A methionine on a helix of the chaperone modulatory protein CbpM, from Gammaproteobacteria, lay in the middle of the site considered here. Its flexible, sulfur-bearing side chain belonged to a nonpolar patch bordered by acidic residues, and a minibinder of 63 residues lay across that patch with two helices. All structures and all effects on binding were computed, and none was measured.

Target sequence: MNESILSVSIEELCKSDDIDQTMVIEVVEFGIARPVEGNTIQDWKFDTSTVHWLKKAIRLNRQLEIDWVGVAMVIELLKQREALEYENHALQRQLARFLET

Starting binder sequence: MTAEELMAMIERVSDRVYDRISRKILASGLSGDEKRRRLESLSRKARRQLSSFLSLVRAAAAQ

Here is the predicted structure of the unmutated complex.
Amino acid sequence: MNESILSVSIEELCKSDDIDQTMVIEVVEFGIARPVEGNTIQDWKFDTSTVHWLKKAIRLNRQLEIDWVGVAMVIELLKQREALEYENHALQRQLARFLET
Amino acid sequence: MTAEELMAMIERVSDRVYDRISRKILASGLSGDEKRRRLESLSRKARRQLSSFLSLVRAAAAQ
Repeated sequence: MNESILSVSIEELCKSDDIDQTMVIEVVEFGIARPVEGNTIQDWKFDTSTVHWLKKAIRLNRQLEIDWVGVAMVIELLKQREALEYENHALQRQLARFLET
Repeated sequence: MTAEELMAMIERVSDRVYDRISRKILASGLSGDEKRRRLESLSRKARRQLSSFLSLVRAAAAQ
């Protein structure tokens, strides 16, 4: 698998974004992110979508001073809002097609 | 969305988050005593956070 195009290692995450490895471990421990592969922490890889949510989670923890359980709840709520918005947009596109004459 | 619908969604999210974290704890190699301690801590944090979010929704709906 060409991992350099579709995934980011924990090492890469920690180099460029002022992300502490400890924070990444917490995000995984609380189920906010799941690595796509890796048997040990050093081998963990994350896809692009997961990196997006991981970065949001770390920012929430720092800026709002809420614990990781609260962060997990906020991230899940945001994911559900995104899913509802996507579904609503798809329904509105179907309705628009029906109403075209 | 109504406040009642939003509160119901928050409760479902709390349950989902609790279930996800508790399963990871139970599947771990930790001792039984450590698993119990972590589950108790998780339960307290989850209840506190859920109560806080529900209170915020109620307060917003009253305005």

In the starting model, the binder's first helix ran past Leu77, Glu76, Met73 and Ala72 of the target and on to Glu29, Phe30 and Gly31. Its second helix faced the target's Val69, Gly70, Met73 and Val74. Each round edited the best design so far and was judged against it.

The first round combined S14Y and A46F. The binder's Ser14, in the first helix, had rested against the target's Met73, while Ala46, in the second, had only grazed the target's Val69. The variant was predicted to bind far less tightly than the starting design and was set aside. No reliable model of the complex emerged. Two aromatic rings in place of two small side chains may have held the helices off the target, although neither edit could be blamed alone.

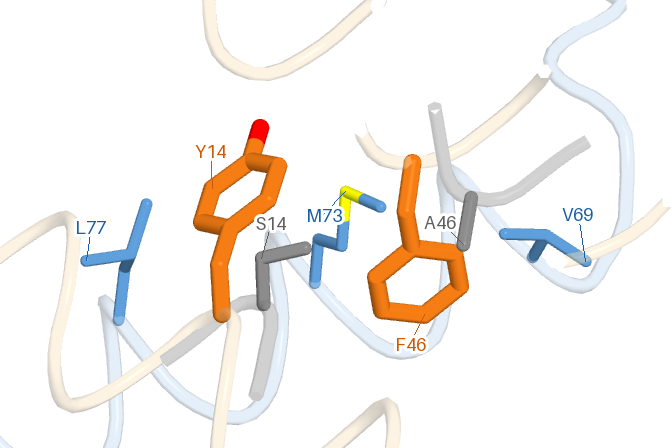
S14Y and A46F beside the target's Val69, Met73 and Leu77, with old side chains in gray, new ones in orange and target residues in blue. Throughout, dashed lines are the polar contacts of just the one model drawn; a bond that most other predictions lack is treated as absent in the text.

The second round made the edit V13M in the first helix, where valine had nestled against the target's Met73, Glu76 and Leu77. Carrying V13M, the binder was predicted to bind worse, and the valine stayed. The variant could not be placed with confidence. Since methionine is also nonpolar, its greater length or flexibility was the likelier difficulty.

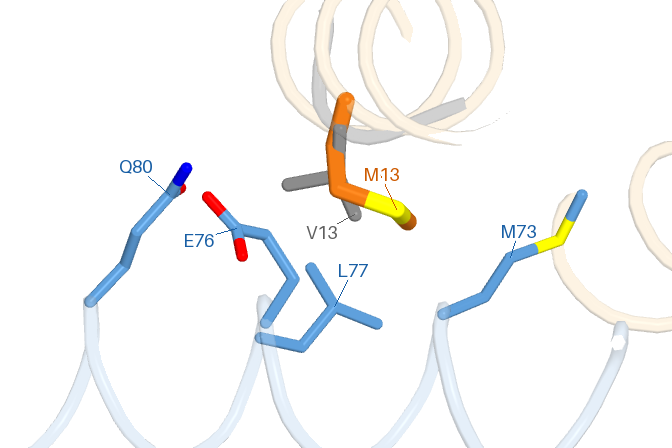
V13M with the target's Met73, Glu76, Leu77 and Gln80.

The third round tried R20H. Arg20, further along the first helix, had formed a salt bridge with the target's Glu76 and had lain against the loop residue Gly31, donating a hydrogen bond to its backbone. The expectation from the calculation was that R20H weakened binding, so arginine was retained. There was no trustworthy structure to inspect, but histidine, being shorter and mostly uncharged, probably could not link those two parts of the target.

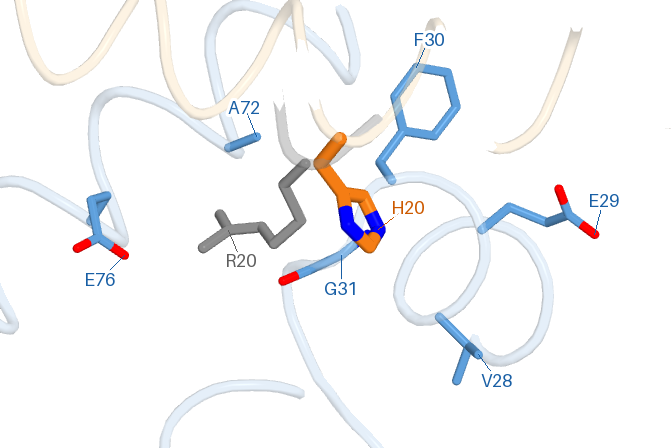
R20H with the target's Val28 to Gly31, Ala72 and Glu76.

The fourth round introduced K45Y in the second helix, where Lys45 had leaned on the target's Val69. The computed verdict was a large impairment, and the edit was dropped. The binder's position was left uncertain. A broad, rigid ring may have fitted poorly where a flexible chain had lain, and the edit also removed a positive charge near the target's Asp67.

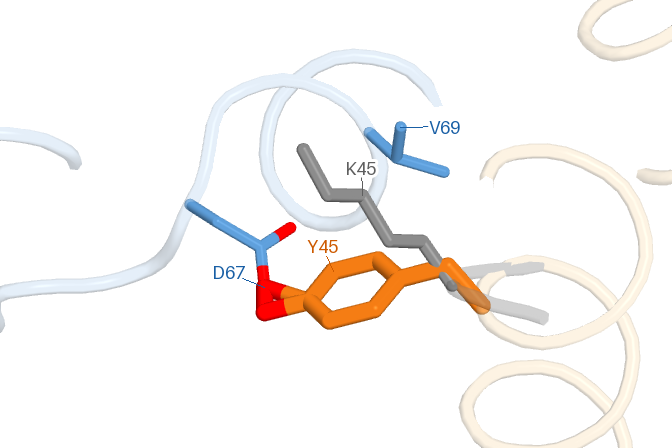
K45Y beside the target's Asp67 and Val69.

In the fifth round, V13A shortened the side chain that met the target's Met73, Glu76 and Leu77. This variant was predicted to bind about as tightly as the starting design, which remained the best design so far. Ala13 still touched Glu76 and Leu77 but no longer reached Met73. Elsewhere the binder's Leu50 moved against Met73, its Lys24 gained a hydrogen bond to the backbone of the target's Val28, and its Met9 parted from Leu77. The gains plausibly offset the losses.

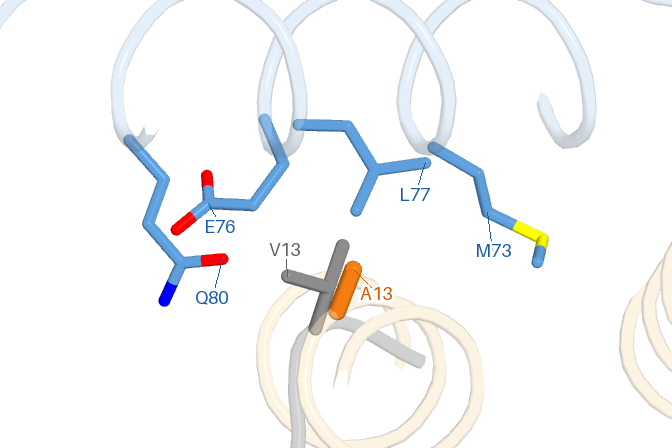
V13A with the target's Met73, Glu76, Leu77 and Gln80.

The sixth round paired V13H with S14M. Both original residues had touched the target's Met73, and the valine had also met Glu76 and Leu77. With these edits the binder was predicted to bind far worse, and neither was kept. No dependable arrangement was found. Crowding near Met73 would agree with the result for V13M, though the effects of the two edits could not be separated.

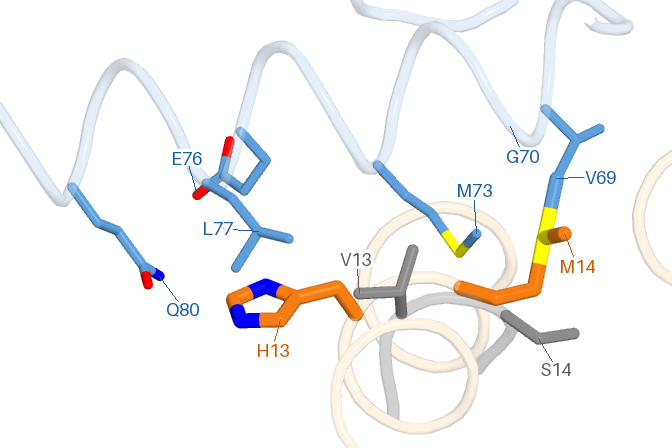
V13H and S14M with the target's Val69, Gly70, Met73, Glu76, Leu77 and Gln80.

The seventh round made the edit K45R, replacing the lysine that lay against the target's Val69. The prediction was that K45R strengthened binding, and the variant became the best design so far. Arg45 kept the contact with Val69, reached the target's Phe30 and formed a salt bridge with its Asp67, while the binder's Phe53 settled against the target's Gly70. Unlike tyrosine, arginine preserved both the charge and a flexible stem, and its extra reach probably brought that charge to the acidic loop.

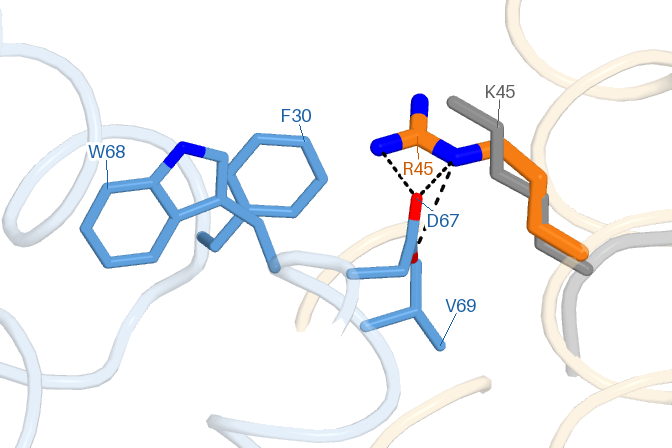
K45R among the target's Phe30, Asp67, Trp68 and Val69.

The eighth round applied V13A to the design containing Arg45, again trimming the valine that touched the target's Met73, Glu76 and Leu77. The computed result was a probable wash, and valine was retained. As before, Ala13 lost Met73, the binder's Leu50 took up contact with it, and the binder's Met9 lost Leu77. Position 13 seemed to accept a smaller side chain more readily than a larger one.

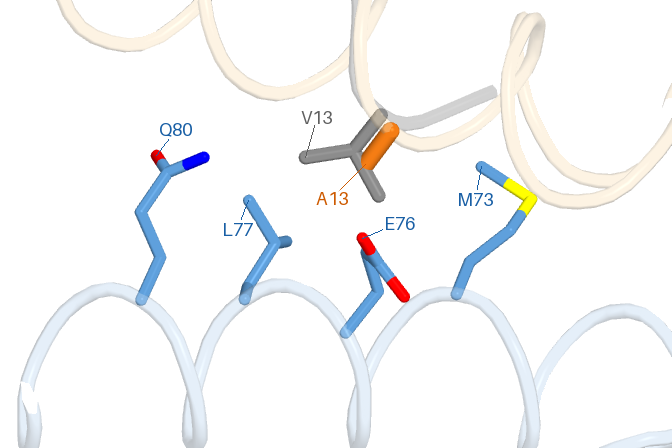
V13A near the target's Met73, Glu76, Leu77 and Gln80.

The ninth round tried R16I in the first helix, where Arg16 had formed a salt bridge with the target's Glu76. The R16I variant was predicted to bind more tightly than the best design so far and took its place. Ile16 lay against Glu76 without any pairing of charges. An exposed salt bridge often yields little, because both partners must shed water, and the binder's Arg20 already offered Glu76 a countercharge. A compact side chain may therefore have packed there at lower cost.

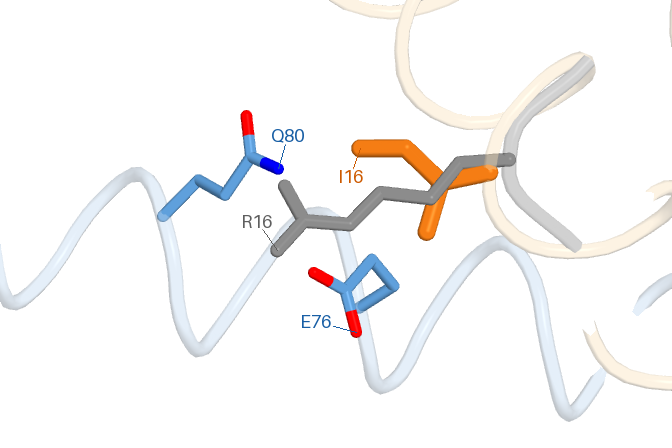
R16I beside the target's Glu76 and Gln80.

The tenth round, I16Q, replaced the isoleucine now resting on the target's Glu76. Carrying glutamine, the binder was expected to bind much like its parent, so Ile16 was carried forward. Gln16 exchanged that packing for a hydrogen bond to the target's Gln80. Because a polar and a nonpolar residue served about equally, the earlier gain may have owed more to removing arginine than to adding hydrophobic surface.

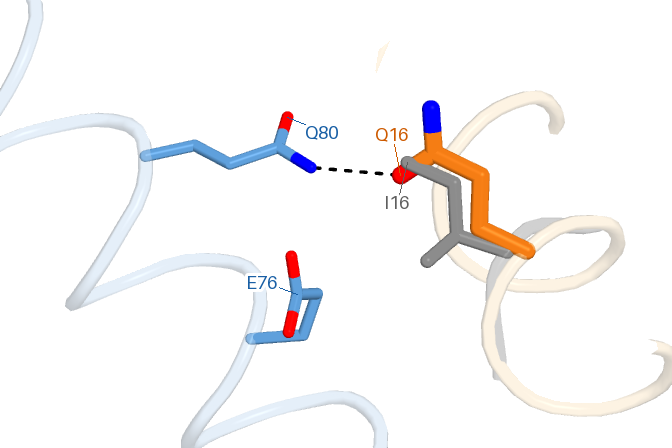
I16Q beside the target's Glu76 and Gln80.

The eleventh round combined R45K and Q49H in the second helix. Arg45 had touched the target's Phe30 and Val69 and paired with its Asp67, while Gln49 had lain over the target's Gly70 and Met73. The calculation suggested that the pair strengthened binding, and both edits were adopted. Lys45 touched Asp67 and Val69 but gave up the salt bridge and Phe30, and the binder's Phe53 withdrew from Gly70. His49 formed a hydrogen bond with Asp67 and fitted against Asp67, Val69, Gly70 and Met73. The ring may have taken over the task of holding the loop, but Q49H was never tried alone, so the gain belonged to the pair.

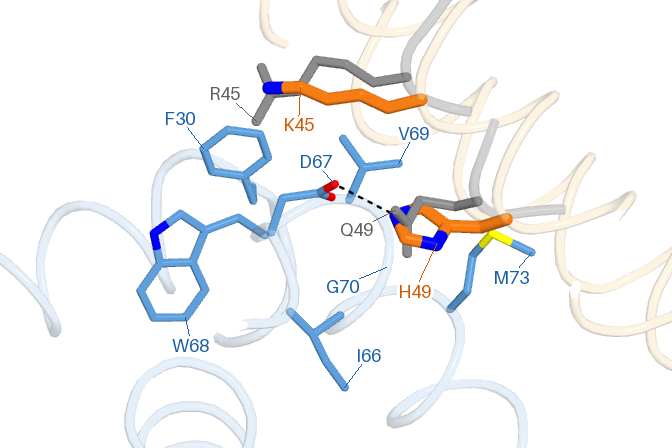
R45K and Q49H with the target's Phe30, Ile66 to Gly70, and Met73.

The twelfth round made the edit A46V, at an alanine of the second helix that only brushed the target's Val69 and Met73. The predicted effect was negligible, and alanine stayed. Val46 made equally faint contact with the same residues, so its added bulk apparently filled no useful space.

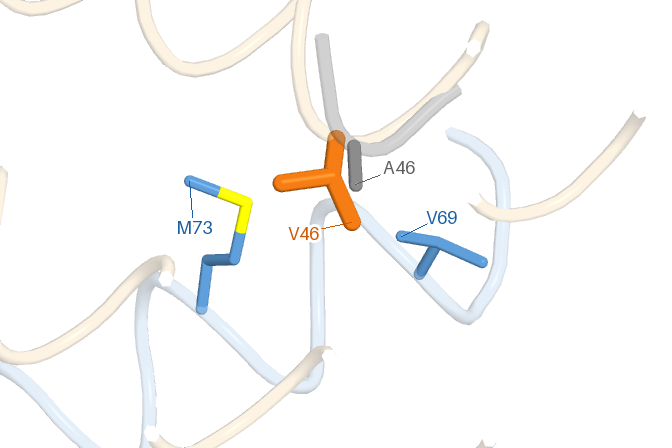
A46V near the target's Val69 and Met73.

The thirteenth round joined V17R to L50M. Val17, in the first helix, had sat against the target's Ala72, Met73 and Glu76, whereas Leu50, in the second, had scarcely reached Met73. The variant was predicted to bind far less tightly and was discarded. Its placement was too uncertain for contacts to be assigned. Burying a long, charged side chain in the valine's place was a plausible cause, although a contribution from L50M could not be excluded.

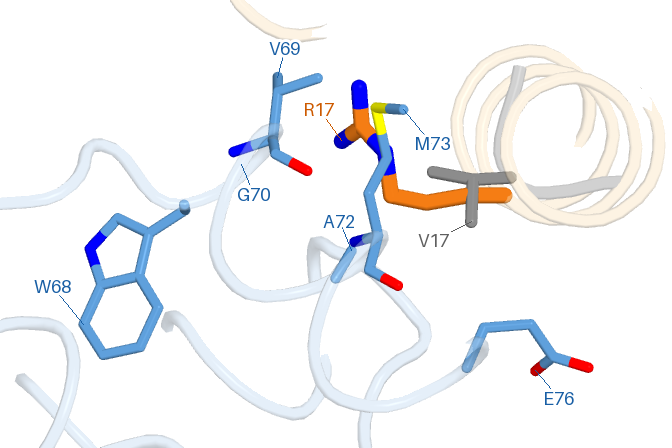
V17R, laid onto the earlier design's pose, with the target's Trp68, Val69, Gly70, Ala72, Met73 and Glu76.

The fourteenth round combined S14A and F53H. Ser14 by then only skimmed the target's Met73, and Phe53, in the second helix, covered the target's Met73 and Val74. Carrying both edits, the binder was predicted to bind like the best design so far, which was kept. Ala14 sat more closely against Met73, but His53 made only glancing contact with Met73, Val74 and Leu77. The binder's Arg38 gained a salt bridge with the target's Glu29, and its Ile10 lost Leu77. Opposing effects may have cancelled.

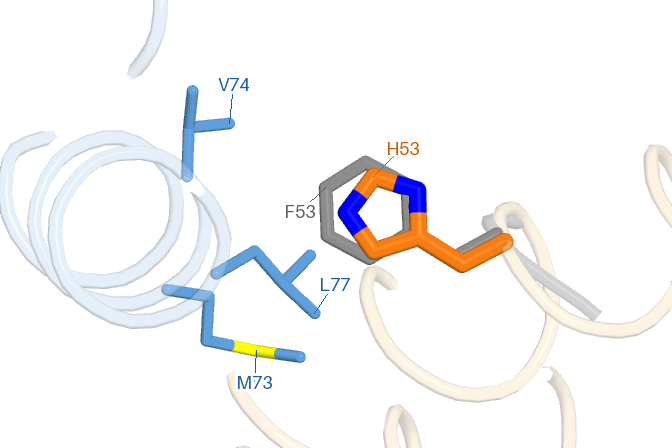
F53H with the target's Met73, Val74 and Leu77.

The fifteenth round tried S14T, at the same serine on the edge of the target's Met73. The expectation was that S14T left binding about unchanged, and serine remained. Thr14 did press against Met73, presumably through its extra methyl group, but the closer contact brought no evident benefit.

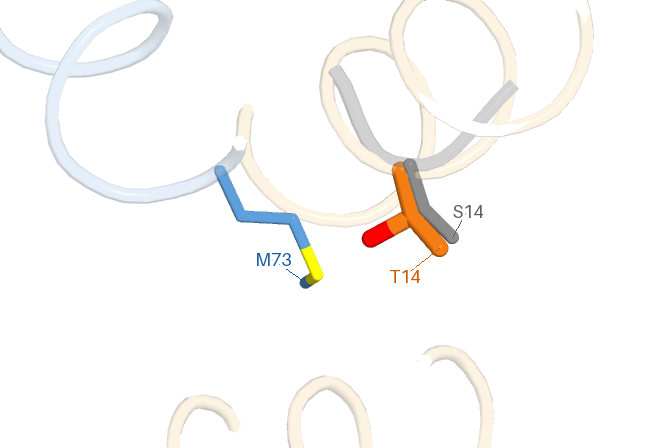
S14T beside the target's Met73.

The sixteenth round introduced K24N in the first helix, where lysine had lain along the target's Glu29 and Gly31. The computed outcome was another probable draw, and the edit was not taken up. Asn24 formed hydrogen bonds to the backbone of the target's Val28 and Glu29. The binder's Arg38 also paired with Glu29, while its Met9 lost the target's Leu77. New polar contacts at one end of the interface may have been balanced by looser packing at the other.

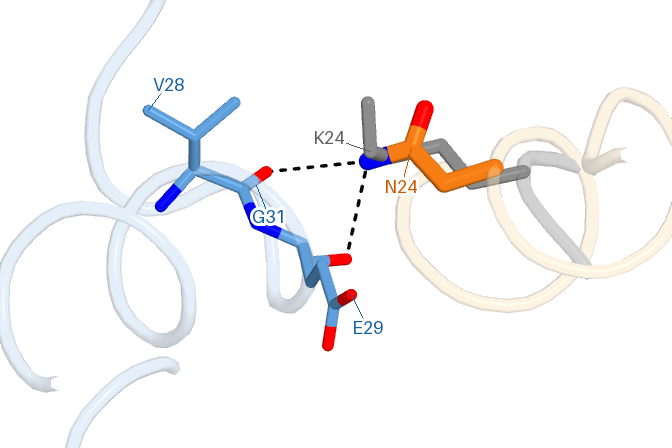
K24N with the target's Val28, Glu29 and Gly31.

The best design overall was the one from the eleventh round. With position 45 back at lysine, it differed from the start only by R16I and Q49H, yet it was predicted to bind far better, and its interface was modelled with confidence.

Its sequence: MTAEELMAMIERVSDIVYDRISRKILASGLSGDEKRRRLESLSRKARRHLSSFLSLVRAAAAQ

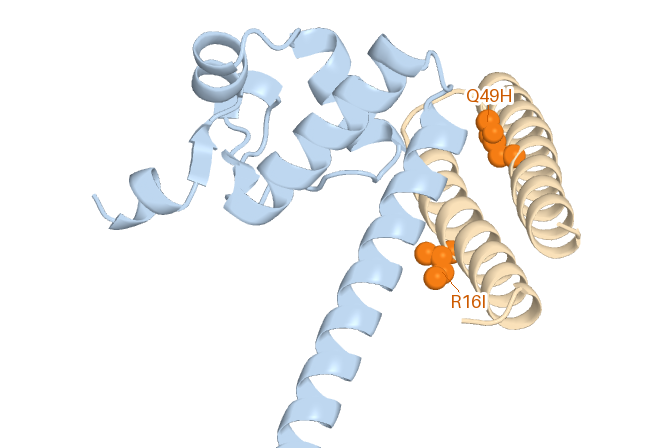
The whole final complex, with the target in pale blue, the binder in pale orange and the side chains that differ from the start as orange spheres.

Taken together, the predictions favored a binder that covered the target's Met73 and its neighbors with closely fitting nonpolar side chains. The binder's Val13, Val17 and Phe53 surrounded that methionine. Further out, its Met9 and Ile10 covered the target's Leu77, its Ile21 met Phe30, and its Leu42 met Val69. Small residues suited binder positions 13, 14 and 46, where modest exchanges made little difference.

At the acidic rim, the predictions favored arginine at binder position 20 to pair with the target's Glu76, and an uncharged residue, isoleucine or glutamine, at position 16. The target's Asp67 loop was best served by histidine at position 49 together with a flexible, positive side chain at 45, with the binder's Arg48 supplying a salt bridge. The changes to avoid were methionine at 13, histidine at 20 and tyrosine at 45 and, on the evidence of paired edits only, bulky or charged side chains at positions 13, 14, 17 and 46, where the two helices faced the target's nonpolar center.